User: The target is an antitermination regulator from Streptomyces.

Target sequence: MHSSRPQARFVKLSAAADRVSTTLEQAERSGLRRVLTSQAMIHMAEGALIVLGPMPTEDARRALADTARALNAHVHVVAEHVLNLVQGAAVPDSVFDELHRVLTRYRRDVPNDRSG

Starting antibody Fv, numbered sequentially along each chain: VH: QVQLVQSGAEVKKPGASVKVSCKAFGYTFTSHRIHWVRQAPGQGLEWVGWIDPDLGATNYAQKFQGRVTMTRDTSISTAYMELSRLRSDDTAVYYCARHRSRRLALDIWGQGTMVTVSS VL: DIQMTQSPSSVSASVGDRVTIACRASESISDALNWYQQRPGKAPQLLIYAASNLQSGVPSRFSGSGSGTDFTLTINSLQPEDFATYYCQQDRDYPTTFGGGTKLEIK

The two are predicted to dock like this:
């Protein structure tokens, strides 16, 4: 019994994440691959934020940059953490907290909130 | 019980350095960032920065960048703040405080360390 | 930097009174505002986080409200231990910044 559109949407996102992880593992085999891996990780993390926010591309780039600045880390380090987080892997508590703080700012541009 | 205990008062001359310690009790030291906040006599509160005891990562207020160093020793659950090139307007009580989570709210505070810089 | 302005700078009140303390941010900070109490000679203590959430162990006579730029701490039925200085803090942007304080005095 095939189901609703939401289930198909989740399957698409999961498959895309799996393909990205496999590509990254292969690129790590050379020094040039490390440079490409860093850029690829940044773009994949931006893509994850665009979908999960949701938010526009420029906001995703800014969110990664803001988080990196707050943690005094390179953007590719933050990108790796974002990718770990969306794959269910552990990230350091301060990284999670800073990501959450930055992302809340970009999501809270909408007037809330009768909610709830 | 959860608490932060700081080192004792310090008197320094201008140009010197001071290192204040903050020992954590009653919780997992590496699970919470430690912030440093100062209060000049009769004045309000001023944020200096934080350290993540797990990663050793730091974030300093721009005003203190280049003069402050925050470190920790996880084996004794202790955070440190060192402020160099002291001047008289660095005279203040320096507090360490525990990061609550998700927000920069500070839920547990040390008793404070008075640092007096006199010329 | 986001400036936090508290008013009044001091207030005199009696035990049993209701007191309201205001905090204004120089730009919108959504709900990213915390309140602290500092008794004379003591470290600050967290009362309220995220504008309206009561920290564990804080009496229910304390409450916070507001969003955006205008925030309020309310103390219902003042007790003798409530005479202290109160600080707001924004936690949206670095550097996190505090208001100048409101001293609550007995009388």
């Amino acid at each position: 019994m095939h189901s609703s559109r939401p289930q198909a949407r989740f399957v698409k996102l999961s498959a895309a994440a799996d393909r990205v992880s496999t590509t990254l593992e292969q690129a790590e085999r050379s020094g040039l691959r490390r440079v490409l891996t860093s850029q690829a990780m940044i773009h994949m993390a931006e893509g994850a934020l665009i979908v999960l926010g949701p938010m526009p591309t420029e906001d995703a780039r800014r969110a990664l940059a803001d988080t990196a600045r707050a943690l005094n880390a390179h953007v590719h380090v933050v990108a790796e953490h974002v990718l770990n987080l969306v794959q269910g892997a552990a990230v350091p508590d301060s990284v999670f907290d800073e990501l959450h703080r930055v992302l809340t700012r970009y999501r809270r541009d909408v007037p809330n909130d009768r909610s709830g | 019980q959860v608490q932060l205990v700081q080192s004792g008062a310090e008197v320094k001359k201008p140009g010197a350095s001071v290192k204040v310690s903050c020992k954590a009790f009653g919780y997992t030291f590496t699970s919470h960032r430690i912030h440093w906040v100062r209060q000049a006599p009769g004045q309000g509160l001023e944020w200096v920065g934080w350290i993540d005891p797990d990663l050793g990562a730091t974030n300093y207020a721009q005003k203190f960048q280049g003069r402050v160093t925050m470190t920790r020793d996880t084996s004794i659950s202790t955070a440190y703040m060192e402020l160099s090139r002291l001047r008289s307007d660095d005279t203040a009580v320096y507090y360490c405080a525990r990061h609550r989570s998700r927000r920069l709210a500070l839920d547990i505070w040390g008793q404070g360390t008075m640092v007096t810089v006199s010329s | 930097d986001i400036q936090m302005t508290q008013s009044p700078s001091s207030v005199s009140a009696s035990v049993g009174d209701r007191v309201t303390i205001a905090c204004r941010a120089s730009e919108s900070i959504s709900d990213a505002l915390n309140w602290y109490q500092q008794r004379p000679g003591k470290a600050p203590q967290l009362l309220i986080y995220a504008a309206s959430n009561l920290q564990s162990g804080v009496p229910s006579r304390f409450s916070g409200s507001g969003s955006g730029t205008d925030f309020t701490l309310t103390i219902n039925s003042l007790q003798p231990e409530d005479f202290a200085t109160y600080y707001c803090q924004q936690d949206r942007d670095y550097p996190t910044t505090f208001g100048g304080g409101t001293k609550l005095e007995i009388k």

Model: The structures and binding changes discussed here all come from computation on predicted interfaces, not from measurement.

User: Heavy Ala57 grazes target Leu71, and heavy Thr58 grazes target Asn72. What's the likely effect of heavy A57S with T58F, in CDR-H2?

Model: Likely a gain in binding, so this becomes the working design. Heavy Ser57 makes no steady contact, while heavy Phe58 brushes target Leu71 and Asn72. The ring may cover more surface, but neither replacement can be credited alone.

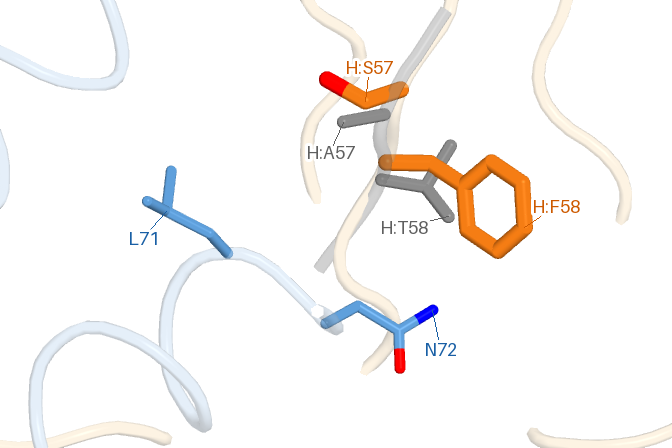
Heavy A57S and T58F by target Leu71 and Asn72, with old side chains gray, new ones orange and target residues blue. Only one of the repeated predictions is pictured each time, with dashes for its possible hydrogen bonds; a bond that most other predictions lack is treated as absent in the text.

User: In the same loop, heavy Leu55 rests against target Pro92. Verdict on L55A?

Model: Strongly detrimental, by prediction. No reliable bound pose emerges. Alanine's methyl group is probably too short to reach the nonpolar proline ring.

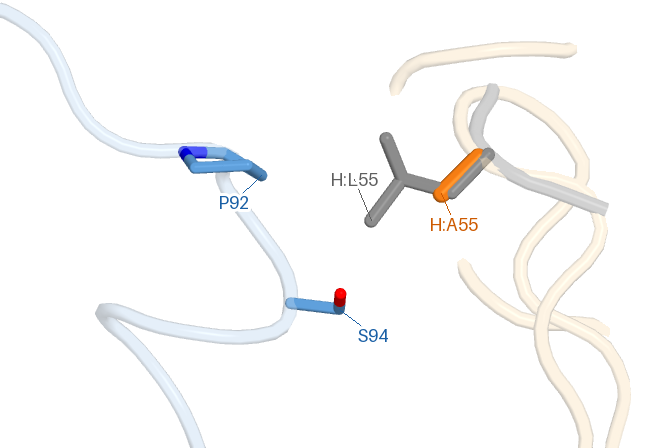
Heavy L55A overlaid on the earlier pose, with target Pro92 and Ser94.

User: Can heavy L55V, at that same contact with target Pro92, be regarded as beneficial?

Model: No, it is predicted to be highly detrimental, with no settled pose. Valine is hydrophobic but shorter and branched nearer the backbone, suggesting that leucine's reach and shape matter.

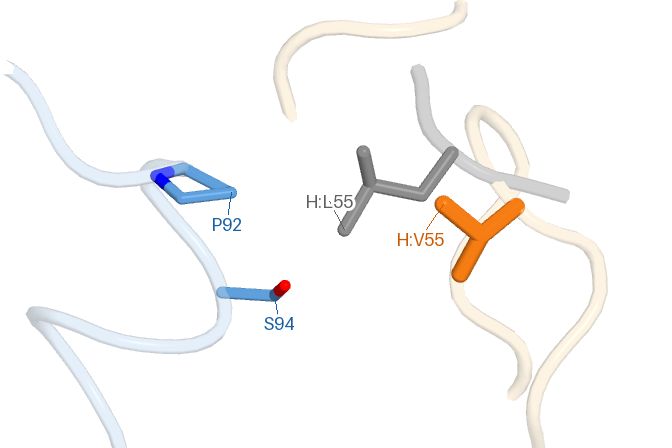
Heavy L55V with target Pro92 and Ser94.

User: Heavy Leu104, in CDR-H3, lightly touches target Glu98 and Arg101. Explain whether L104K gains or loses affinity.

Model: It loses much of its predicted affinity, and its placement is uncertain. Lysine could in principle pair with the glutamate, but a charge may be poorly hydrated here.

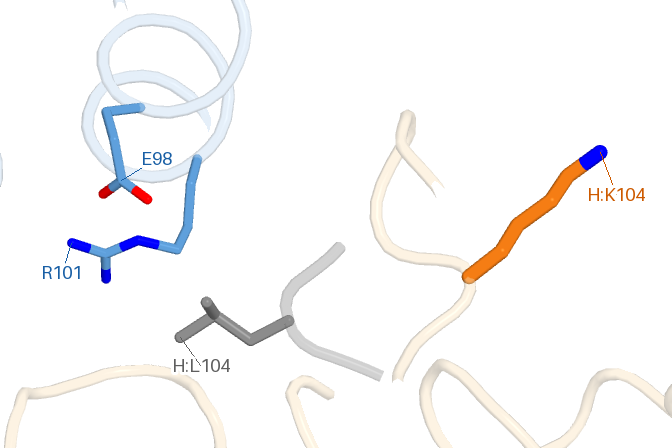
Heavy L104K overlaid on the earlier pose, with target Glu98 and Arg101.

User: Heavy Arg102 in CDR-H3 lies against target Phe96, and light Asp93 in CDR-L3 forms a salt bridge with target Arg105. Does heavy R102S with light D93N render the binder less effective?

Model: Yes, far less effective in the model, with no dependable pose. Neutral asparagine cannot keep the salt bridge, and serine offers little packing surface, so either could be responsible.

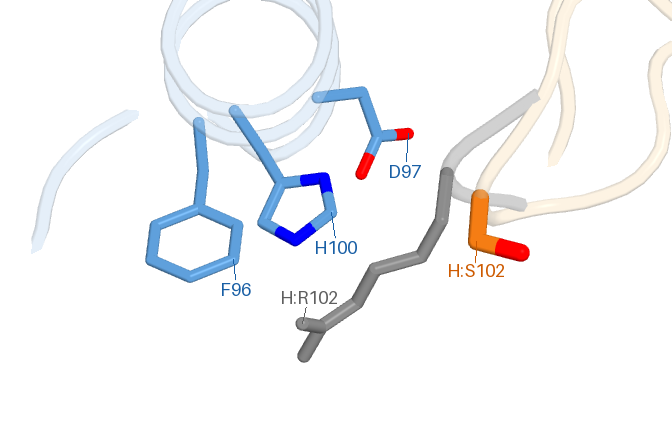
Heavy R102S overlaid on the earlier pose, with target Phe96, Asp97 and His100.

User: Light Arg92 in CDR-L3 makes a backbone hydrogen bond to target Arg101 and sits near target Arg105, also positive. Heavy Phe58 brushes target Leu71 and Asn72. What's the likely effect of light R92Y with heavy F58T?

Model: Likely a large loss in binding. The new contacts are unresolved. Tyrosine should ease the charge repulsion, but its bulk, or the loss of the heavy-chain ring, may outweigh that.

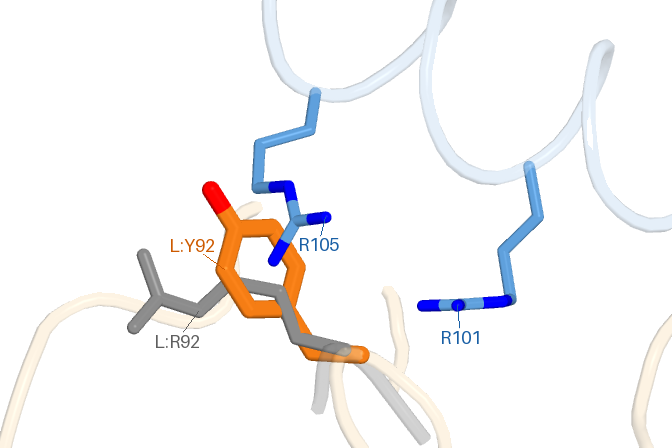
Light R92Y overlaid on the earlier pose, with target Arg101 and Arg105.

User: Heavy Leu104 borders target Glu98 and Arg101, and light Asp93 pairs with target Arg105. Verdict on heavy L104D with light D93E?

Model: Predicted to be very detrimental, leaving no trustworthy pose. The new aspartate might repel target Glu98, or the longer glutamate might misalign the salt bridge.

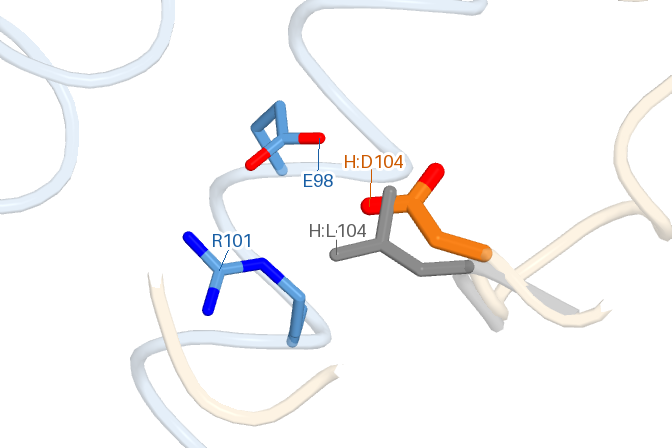
Heavy L104D overlaid on the earlier pose, with target Glu98 and Arg101.

User: Heavy Arg33 in CDR-H1 presses against target Ser94 and Glu98, forming a salt bridge with the latter. Can R33K be regarded as beneficial?

Model: No, computed binding falls sharply, and the complex has no clear arrangement. Lysine keeps the charge, so arginine's reach and flat, hydrogen-bonding tip probably matter too.

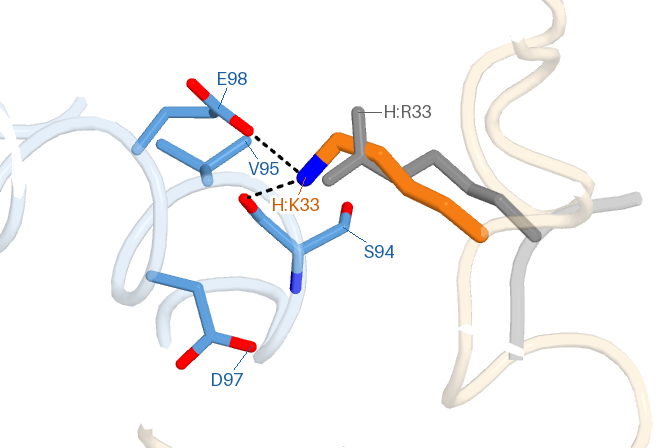
Heavy R33K with target Ser94, Val95, Asp97 and Glu98.

User: Light Tyr94 in CDR-L3 contacts target Ala70, Glu98 and Arg101, hydrogen-bonding to the glutamate. Light Arg92 lies by target Arg101 and Arg105. Does light R92K with Y94F gain or lose affinity?

Model: It is expected to lose a great deal, and no convincing pose appears. Phenylalanine lacks the bonding hydroxyl, a plausible cause, though the still-positive lysine may contribute.

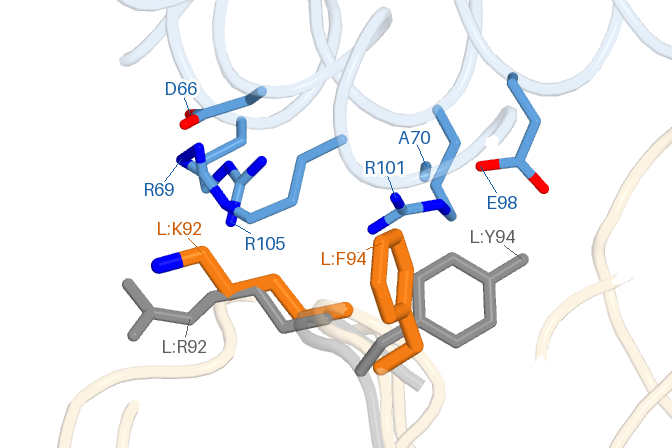
Light R92K and Y94F overlaid on the earlier pose, with target Asp66, Arg69, Ala70, Glu98, Arg101 and Arg105.

User: Does light Y94H alone, replacing that partner of target Glu98, render the binder less effective?

Model: Yes, much less effective by prediction, with its position undetermined. Histidine can hydrogen-bond, but probably cannot match tyrosine's reach and packing.

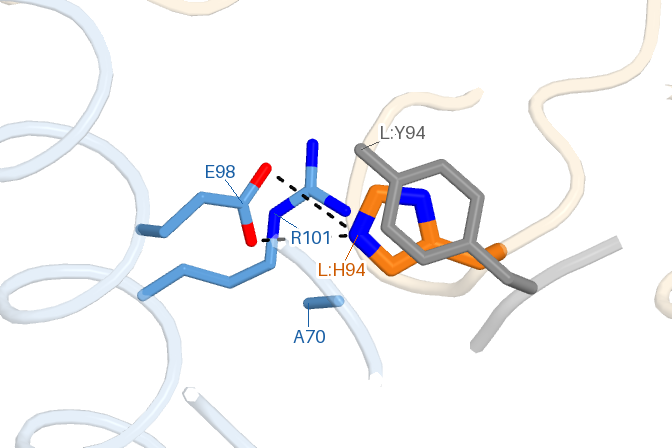
Light Y94H with target Ala70, Glu98 and Arg101.

User: Heavy Leu104 and light Tyr94 both adjoin target Glu98 and Arg101. What's the likely effect of heavy L104F with light Y94F?

Model: Likely a steep loss in binding. Without a reliable pose, crowding at heavy 104 and the missing hydroxyl at light 94 both remain possible causes.

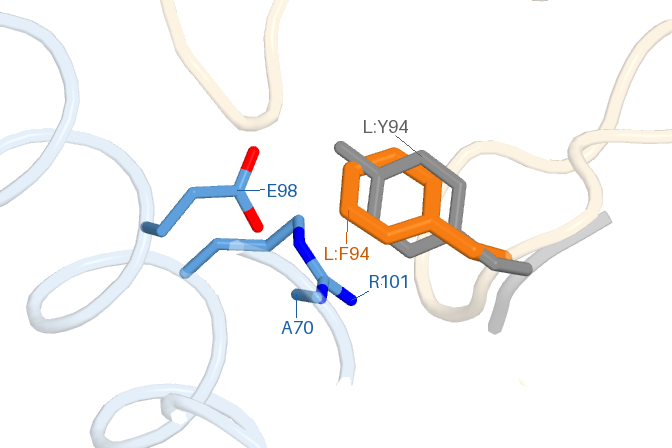
Light Y94F overlaid on the earlier pose, with target Ala70, Glu98 and Arg101.

User: Heavy Arg102 leans on target Phe96, while light Arg92 bonds to target Arg101 and neighbors target Arg105. Verdict on heavy R102V with light R92L?

Model: Beneficial in the model, and both enter the working design. Light Leu92 keeps the backbone hydrogen bond and settles against target Thr104 and Arg105. Heavy Val102 only skims target Asp97 and His100. Trading repulsion for packing plausibly helps, though this design cannot separate the two replacements.

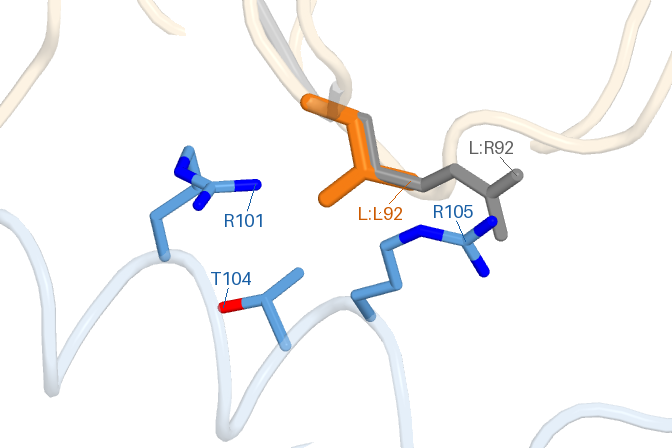
Light R92L, with the old binder overlaid on the new pose, by target Arg101, Thr104 and Arg105.

User: Heavy Ser57 now just reaches target Leu71. Can S57Y be regarded as beneficial?

Model: Yes, it is predicted to be beneficial and joins the working design. The tyrosine nestles against target Leu71, Ala73 and Val95 and hydrogen-bonds to target His81. Its ring seems to cover a hydrophobic patch that serine is too small to fill, while its hydroxyl finds a polar partner.

Elsewhere, heavy Trp50 and Asp52 gain packing with target Glu98 and Ser94 respectively, and light Glu27 gains a salt bridge to target Arg108. Light Tyr94 loses its packing with target Ala70.

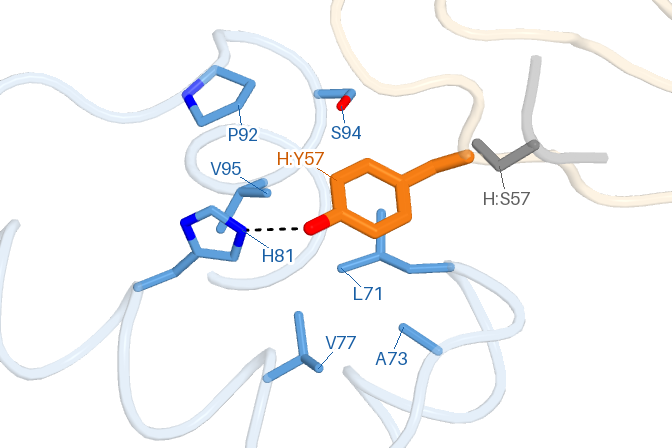
Heavy S57Y with target Leu71, Ala73, Val77, His81, Pro92, Ser94 and Val95.

User: Heavy Phe58 now rests on target Asn72, and heavy Arg103 in CDR-H3 grazes target Asp97 and Arg101. Explain whether heavy F58T with R103E gains or loses affinity.

Model: It loses predicted affinity by a wide margin. Heavy Thr58 only skims target Ala70 and Asn72, and heavy Glu103 has no lasting contact. The salt bridge from heavy Arg33 to target Asp97 disappears, as do the bonds from light Glu27 and Ser28 to target Arg108. Lost ring packing or a negative charge near target Asp97 could be to blame.

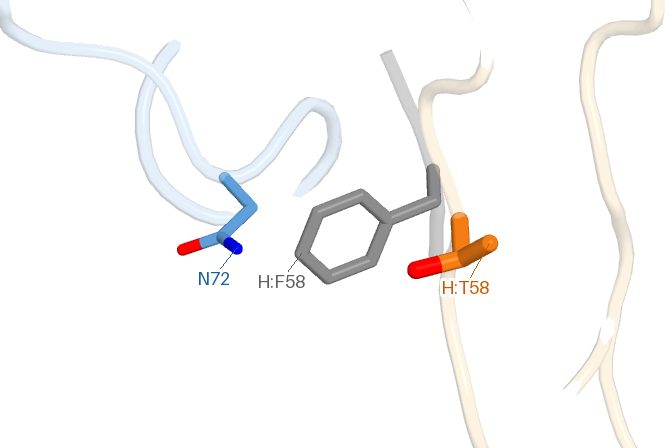
Heavy F58T with target Asn72.

User: Light Leu92 now lies against target Thr104 and Arg108, and heavy Arg103 remains by target Asp97 and Arg101. Does light L92D with heavy R103H render the binder less effective?

Model: No, about equally effective in the model, so the working design stays. Light Asp92 keeps the backbone bond and forms salt bridges with target Arg105 and Arg108, and light Asp93 adds one with target Arg101. However, heavy His103 has no steady contact, and light Glu27 and Ser28 release target Arg108. The gains and losses may cancel.

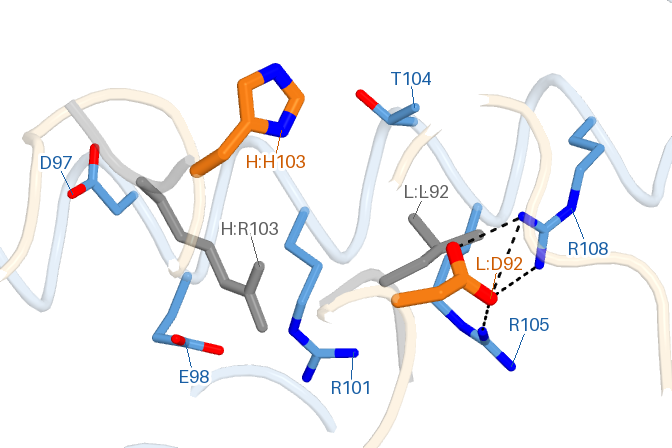
Light L92D and heavy R103H with target Asp97, Glu98, Arg101, Thr104, Arg105 and Arg108.

User: What's the likely effect of light L92R alone, replacing the leucine beside target Thr104 and Arg108?

Model: Likely a loss in binding. The backbone bond to target Arg101 survives, but the leucine's packing goes, and light Glu27 and Ser28 lose their hold on target Arg108. Positive charge returns beside target Arg105, suggesting that this arginine-rich stretch of helix repels another arginine.

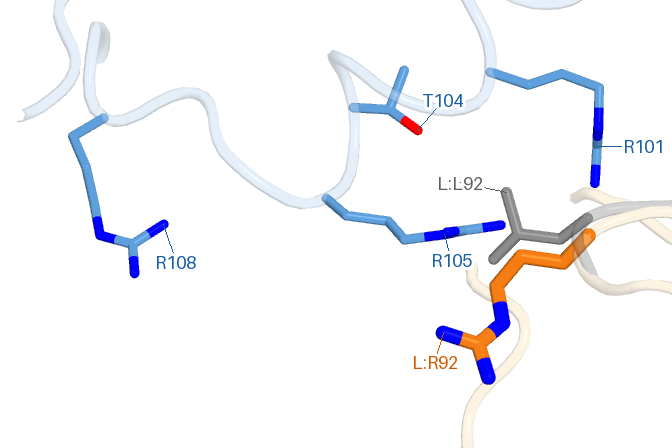
Light L92R with target Arg101, Thr104, Arg105 and Arg108.

User: Heavy Ser31 in CDR-H1 makes glancing contact with target Asp93. Verdict on S31T?

Model: Neutral by prediction, and not carried forward. Threonine touches that aspartate just as lightly, so its extra methyl probably adds little. Light Tyr94 regains packing with target Ala70 without evident benefit.

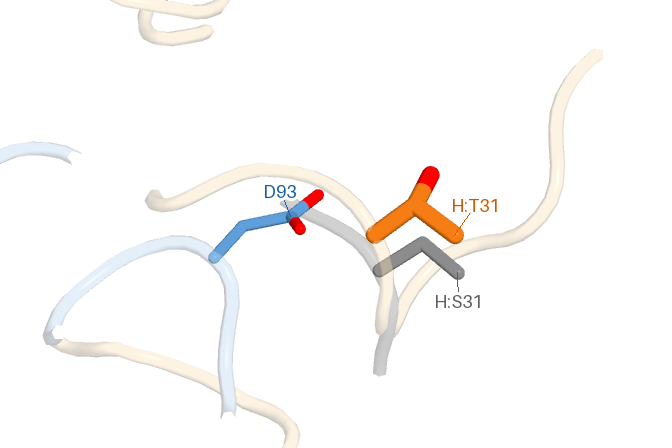
Heavy S31T with target Asp93.

User: Which design is best overall?

Model: The working design, carrying heavy A57Y, T58F and R102V and light R92L relative to the start. It is predicted to bind far better than the start, with moderate confidence in its interface.

Its sequence: VH: QVQLVQSGAEVKKPGASVKVSCKAFGYTFTSHRIHWVRQAPGQGLEWVGWIDPDLGYFNYAQKFQGRVTMTRDTSISTAYMELSRLRSDDTAVYYCARHRSVRLALDIWGQGTMVTVSS VL: DIQMTQSPSSVSASVGDRVTIACRASESISDALNWYQQRPGKAPQLLIYAASNLQSGVPSRFSGSGSGTDFTLTINSLQPEDFATYYCQQDLDYPTTFGGGTKLEIK

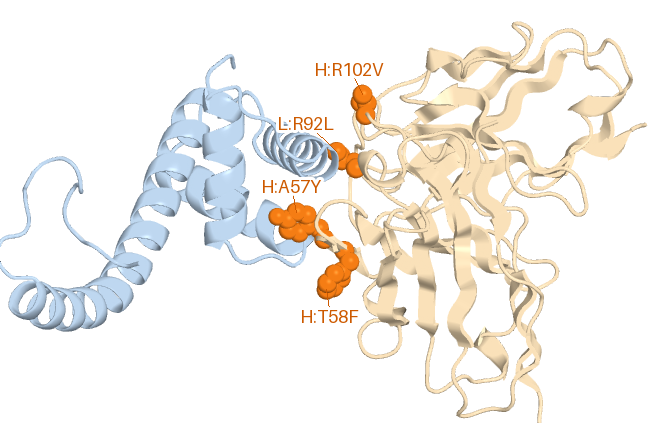
The whole final complex, with the target pale blue, the binder pale orange and side chains that differ from the start as orange spheres.

User: What does this target want from a binder?

Model: Around the target's Leu71 and Pro92, the predictions favor large hydrophobic or aromatic side chains: heavy Trp50, Leu55 and Tyr57, and probably Phe58, which is never varied alone. Heavy Asp52 and Asn59 add hydrogen bonds to target Ser94 and the backbone of target Ala70.

At target Asp97 and Glu98, they favor precise polar partners: heavy Arg33 for salt bridges and light Tyr94 for its ring and hydroxyl. Toward target Arg105 and Arg108, they favor acidic light Asp93 and Glu27, supported by light Ser28, and leucine over arginine at light 92. Aspartate there appears tolerated, at least alongside heavy R103H.

The predictions argue against shortening heavy Leu55, putting charge at heavy 104, placing positive charge at light 92, or assuming that similar residues can stand in for heavy Arg33 and light Tyr94.